Researcher: The target is bacterial acireductone dioxygenase. Its site is a pocket lined with aromatic and histidine side chains, rimmed by a strand, loops and helices. The binder is a nanobody, numbered sequentially rather than by an antibody scheme.

Target: MITAYQHAIDKLVAEKGYQSWDVISLRADNPQKEALRAKFLNEHTHGEDEVRFFVEGAGLFCLHIGDQVYQVLCEKNDLISVPAGTPHWFDMGSEPNFTAIRIFDNPEGWVAQFTGDAIADAYPRLL

Starting nanobody: EVQLVESGGGLVQPGGSLRLSCAASGFDFELSALSWVRQAPGKGLEWIGRIFPGGTAFYNPSLKSLVTISRDNSKNTLYLQMNSLRAEDTATYYCATDDGFDGSDEFSYWGQGTTVTVSS

Co-folded model of the target and the binder:
Amino acid sequence: MITAYQHAIDKLVAEKGYQSWDVISLRADNPQKEALRAKFLNEHTHGEDEVRFFVEGAGLFCLHIGDQVYQVLCEKNDLISVPAGTPHWFDMGSEPNFTAIRIFDNPEGWVAQFTGDAIADAYPRLL
Amino acid sequence: EVQLVESGGGLVQPGGSLRLSCAASGFDFELSALSWVRQAPGKGLEWIGRIFPGGTAFYNPSLKSLVTISRDNSKNTLYLQMNSLRAEDTATYYCATDDGFDGSDEFSYWGQGTTVTVSS
């Protein structure tokens, strides 16, 4: 599976200057699923671009740009890039089921900075 | 089933060196980032560092001169080399999957730990 995407990863690394990557899977048997969902349903920003490529399953990104919120369902073969500083949240659902490639420029800058804005509460959640 | 099993802990004299191992199974180790974390007796968890599949490692700045993280993807094994050990390095050492989706310090699966005691 990931071998088929290696060319796309290499292209992103070469073109965007990203330094590192890995693969994560999050399934409904993950012991931290409820805590992770609760954490990432809060609006936050990152100090570097958040680049994710979905190879299986789905997740919902909600991007707060200007006075609009864009809800983007990412599924297999979807690439999303959330620019540094963009307020957003991520909803994995109550029964998470996805595999994604994470792509990093500076992993020390990827720690979430929570805005404290409750805006995510005004939007529908998965399941 | 994800399993992480640390080994190599024990008693070591101050100034000594020790290499810890973490044997991994039940997931695609060669595609995963992993971290080492320690907990001194009566203290909270302290992140030591992480390593990505390609071998690039990042360290807690307070520890980076004392430790080296490496991996052998052909053996599904993660290593922590520690040098110039001090009594304050006495702790239980854990390896963990570094697998947060939207943050870099989320650890879903942990080993049981291996204990290092630095004492005369």

Modeller: Every structure and binding verdict here comes from computation, not measurement.

Researcher: Binder S32, in CDR1, grazes target D22 and V23. Claim: S32H makes a better binder. Agree or disagree?

Modeller: Disagree; it is predicted to be about equal. Histidine hydrogen-bonds to the target's V23 backbone, without evident benefit.

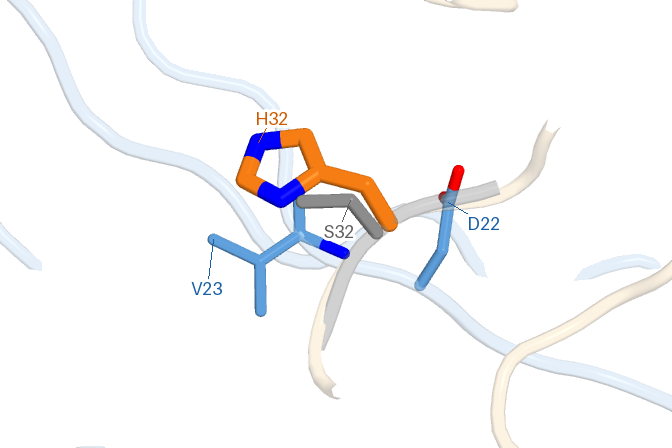
S32H beside target D22 and V23, with the old side chain gray, the new orange and target residues blue. Each close-up shows one of several predicted models, with close polar atoms joined by dashes; some don't hold up in repeat predictions, and the text doesn't count them.

Researcher: In CDR3, S108 hydrogen-bonds to target N30. Does S108T hold on as well?

Modeller: Yes, just as well in the model. Threonine loses that bond and brushes target Q32, so the bond seems dispensable. Ties leave the current lead unchanged.

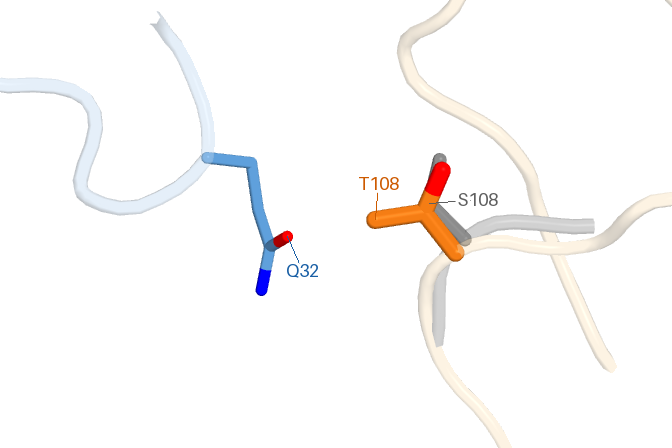
S108T near target Q32, with the old binder overlaid on the new pose.

Researcher: In CDR1, A33 touches target D22 and bonds to it through the backbone. Is A33S positive, negative or null for affinity?

Modeller: Positive, by prediction, and it becomes the current lead. Serine hydrogen-bonds to target D22, its hydroxyl probably suiting the carboxylate better than a methyl does.

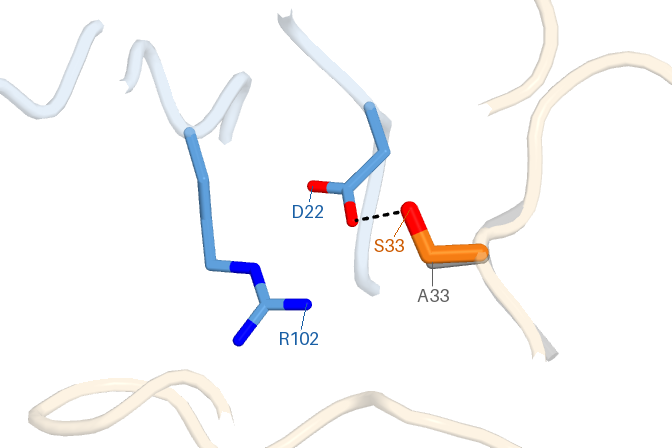
A33S with target D22 and R102.

Researcher: CDR3's F101 sits among target I24, R52, F54, F61, F90, F98 and A100. Suppose I claim F101L binds better.

Modeller: I disagree; the prediction is about level. Leucine keeps the backbone bond to target R52 and contacts F90 and F98, apparently enough hydrophobic burial.

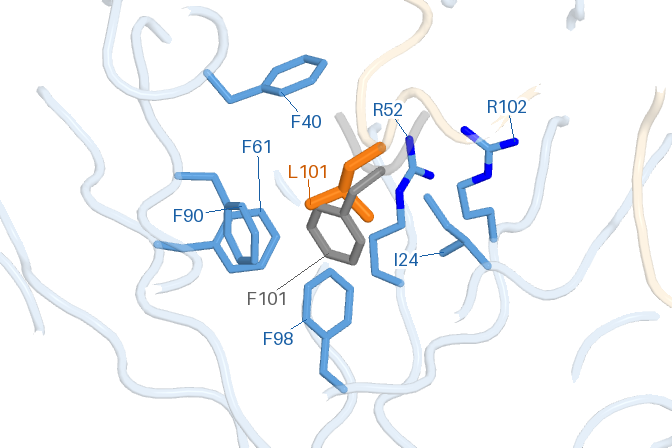
F101L among target R52, F61, F90 and F98.

Researcher: G103, in CDR3, skims target F40, R102 and W110. Does G103Y keep its hold?

Modeller: Yes, and the predicted hold is better, so it carries forward. Tyrosine lies against target F104, W110 and V111, plausibly covering hydrophobic surface that glycine leaves bare. Binder R50 also gains a salt bridge to target D22.

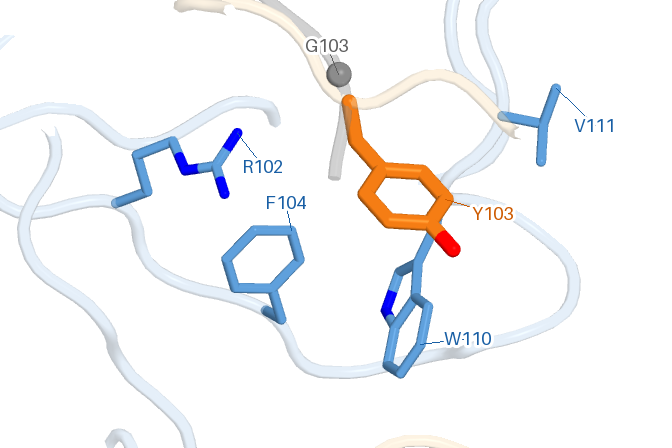
G103Y with target F104, W110 and V111.

Researcher: CDR2's F52 contacts target S20, W21, F104 and W110. Rate F52L for affinity.

Modeller: Strongly negative, as modelled. Leucine retains only target S20 and F104, the pose moves, and binder R50 loses its salt bridge. The ring may be needed to reach both tryptophans.

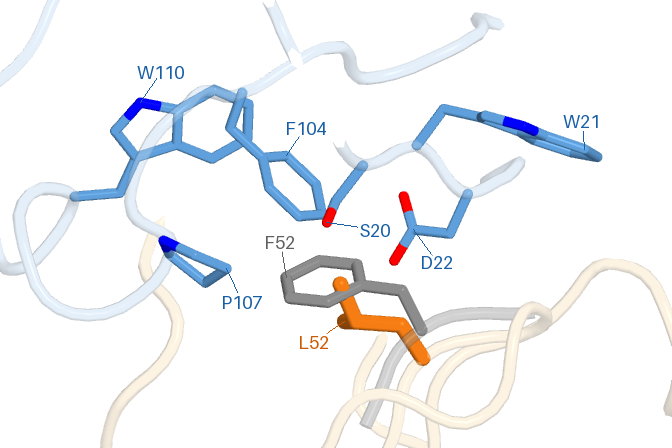
F52L with target S20, W21, F104 and W110.

Researcher: F58, also in CDR2, rests against target S20, P107 and W110. Claim: F58M beats the current lead.

Modeller: Disagree; predicted binding is worse. Methionine touches target P107 and E108, while binder F52 loses both tryptophans. A ring here may support that neighbouring aromatic cluster.

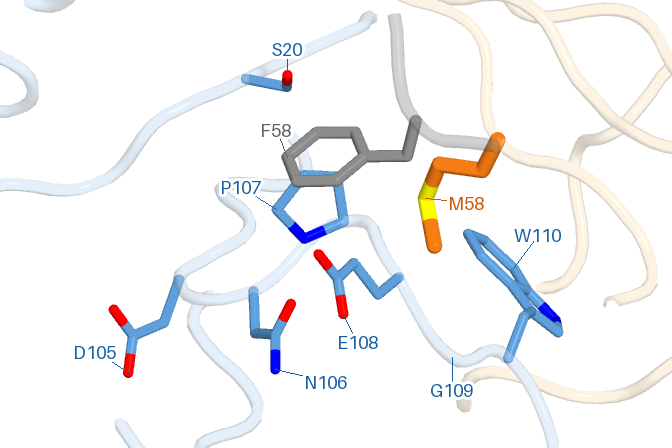
F58M with target S20, P107, E108 and W110.

Researcher: CDR1's E30 hardly reaches target M1. Does the E30I candidate hold on as well?

Modeller: Yes, equally well by prediction. Isoleucine finds no lasting contact, suggesting a peripheral position.

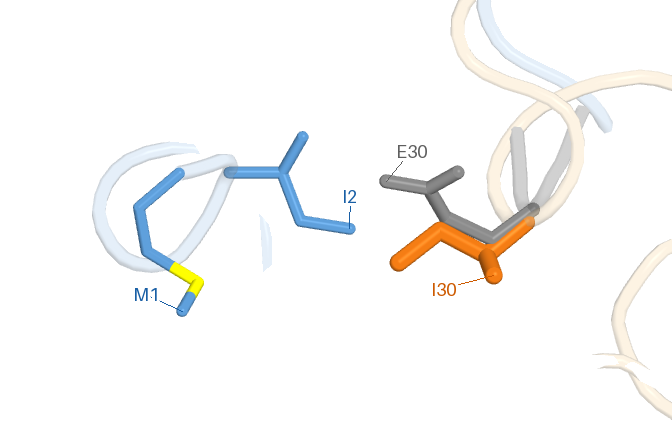
E30I near target M1 and I2.

Researcher: Binder F101 now contacts target R52, F54, F61, F90 and F98. Is F101M positive, negative or null?

Modeller: Positive for predicted affinity, and it joins the current lead. Methionine keeps those contacts and the backbone bond to target R52, adding A100. Its flexible hydrophobic chain may fit the pocket more closely.

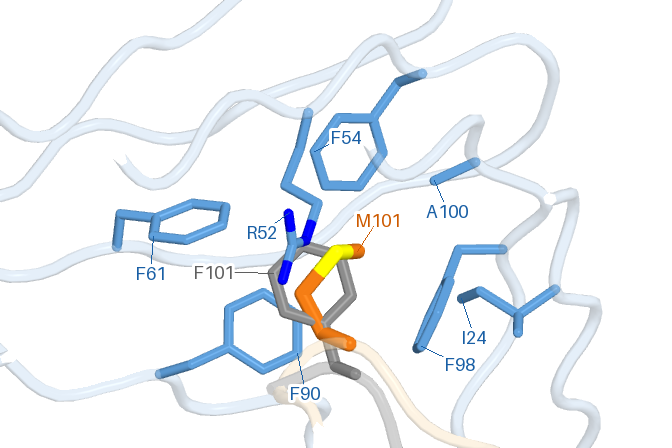
F101M among target R52, F54, F61, F90, F98 and A100.

Researcher: Binder E30 currently has no stable partner. Would you agree that E30D binds better?

Modeller: No, it is computed to be about equal. Aspartate only grazes target M1, probably too little to matter.

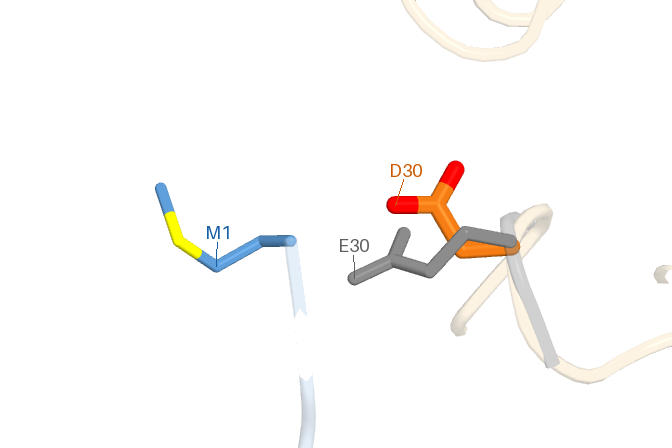
E30D near target M1.

Researcher: CDR3's D105 lies against target V111. Does D105F preserve the hold?

Modeller: No, the modelled hold is far weaker. Phenylalanine touches target W110 as well as V111, so the contacts do not explain the drop.

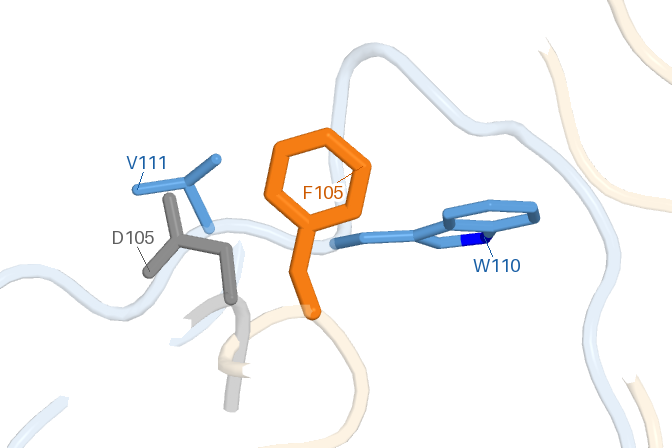
D105F with target W110 and V111.

Researcher: D99, in CDR3, touches target L26 and hydrogen-bonds to N30. How does D99T rate?

Modeller: Negative for expected affinity. Threonine merely skims target I24, L26 and L36. Losing the hydrogen bond probably loosens this part of the loop.

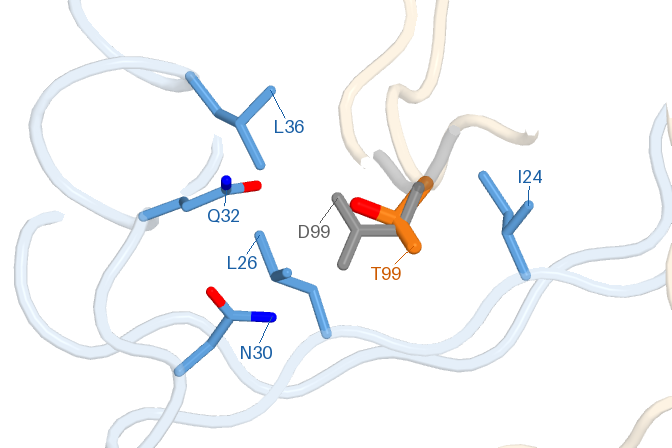
D99T with target I24, L26, N30 and L36.

Researcher: Binder F58 now meets target S20, D105, P107 and W110. Claim: F58Y is the better binder.

Modeller: Disagree; the prediction is a tie. Tyrosine keeps target S20, P107 and W110, adding a hydrogen bond to S20. The shared ring seems to matter more than the hydroxyl.

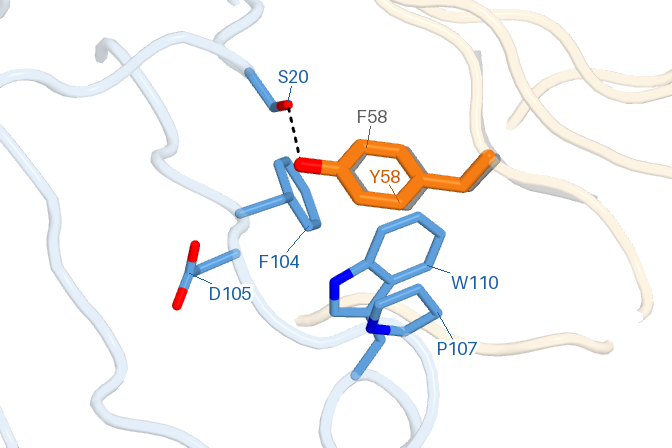
F58Y with target S20, P107 and W110.

Researcher: CDR1's L31 contacts target Y5 and V23, pairing backbones with the latter. Does L31T hold on as well?

Modeller: No, far less well in the model. The backbone bond survives, but threonine meets target I2, W21 and V23 in an altered pose. It may be too short or polar to sit against target Y5.

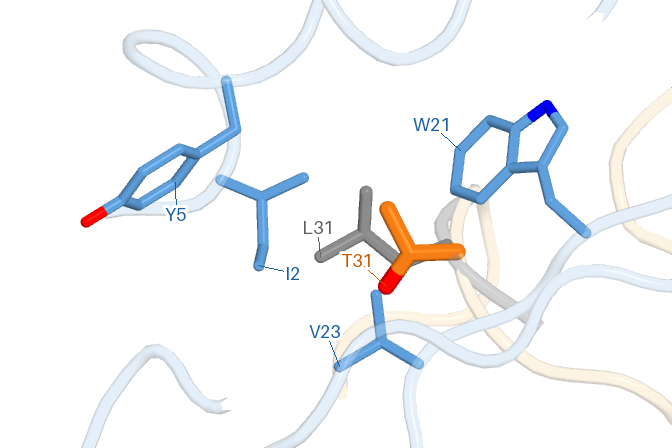
L31T with target I2, Y5, W21 and V23.

Researcher: Rate L31Q, replacing that same leuc­ine against target Y5 and V23.

Modeller: Strongly negative for predicted affinity. Glutamine also keeps the backbone bond and trades target Y5 for I2 and W21. Both substitutions point to a preference for a hydrophobic side chain.

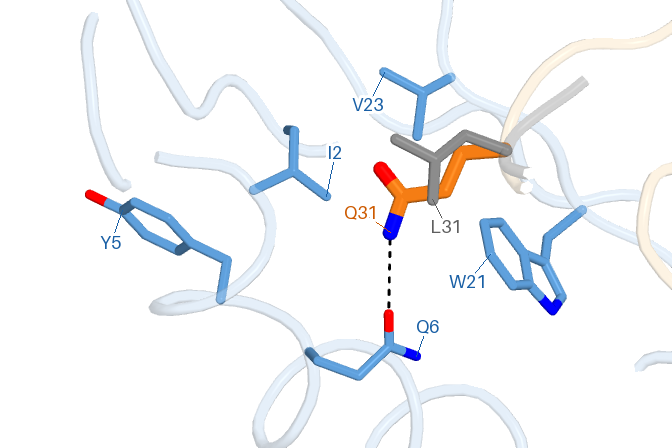
L31Q with target I2, Y5, W21 and V23.

Researcher: F58I replaces the binder ring touching target S20, D105, P107 and W110. I claim it binds better.

Modeller: I disagree; it is predicted to bind worse. Isoleucine contacts target P107, E108 and W110, but the nanobody repositions and its F52 loses both tryptophans. A branched chain seems a poor stand-in for a flat ring.

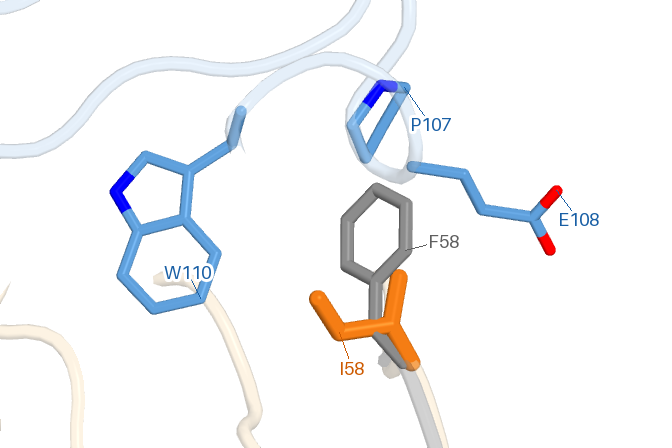
F58I with target P107, E108 and W110, the old binder overlaid on the new pose.

Researcher: Binder M101 nestles among target R52, F54, F61, F90, F98 and A100. Does M101Q hold as firmly?

Modeller: No, the computed hold is much weaker. The pose changes, and glutamine instead touches target F40 and H46 and hydrogen-bonds to H44. Its polar amide is probably ill suited to the phenylalanine lining.

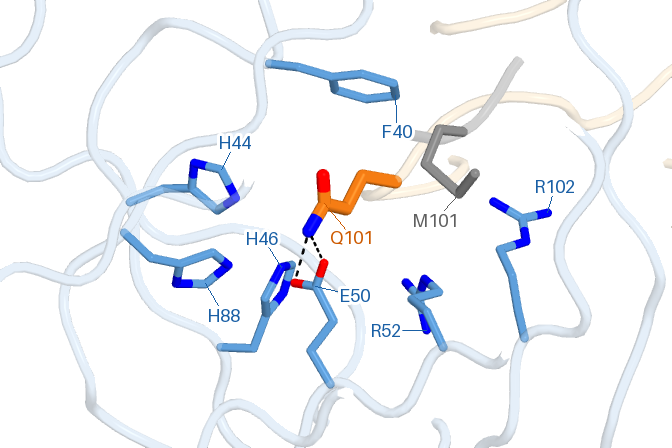
M101Q with target F40, H44 and H46, the old binder overlaid on the new pose.

Researcher: With binder F58 still against target S20, D105, P107 and W110, is F58L positive, negative or null?

Modeller: Negative, by prediction. Leucine meets target P107 and E108 in a displaced pose, and binder F52 again loses both tryptophans. Hydrophobicity alone appears insufficient here.

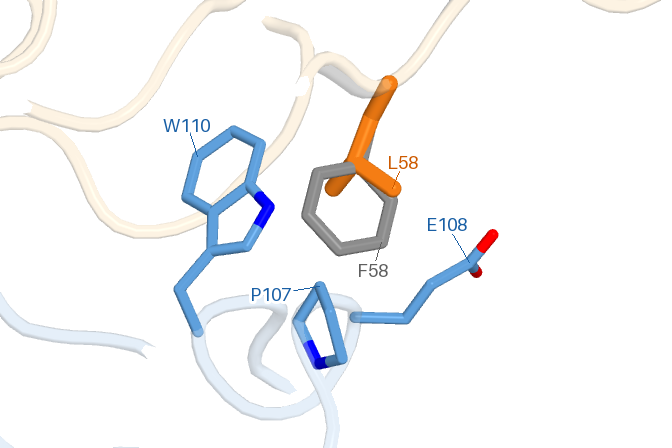
F58L with target P107, E108 and W110, the old binder overlaid on the new pose.

Researcher: Which candidate ranks best overall?

Modeller: A33S/F101M/G103Y. It is predicted to bind far better than the start, with moderate confidence in the modelled interface.

Its sequence: EVQLVESGGGLVQPGGSLRLSCAASGFDFELSSLSWVRQAPGKGLEWIGRIFPGGTAFYNPSLKSLVTISRDNSKNTLYLQMNSLRAEDTATYYCATDDGMDYSDEFSYWGQGTTVTVSS

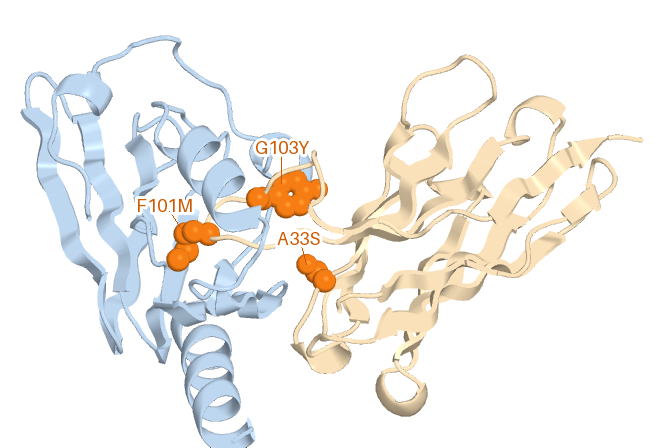
The whole final complex, with the target pale blue, the binder pale orange and the A33S/F101M/G103Y side chains as orange spheres.

Researcher: What does this target want from a binder?

Modeller: The predictions favor a hydrophobic side chain at binder position 101, in the phenylalanine-lined pocket, with methionine the best of those tried. Around target W110, they favor aromatic rings on the binder: Y103, F52, and phenylalanine or tyrosine at 58. Along the rim, they favor binder L31 against target Y5 and V23, binder S33 bonding to target D22, and binder D99 bonding to target N30.

They argue against polar replacements at binder positions 31 and 101, removing the rings at 52 and 58, threonine at 99, and phenylalanine in place of aspartate at 105. The substitutions tried at 30, 32 and 108 make little predicted difference, and an added contact or hydrogen bond does not by itself improve a design.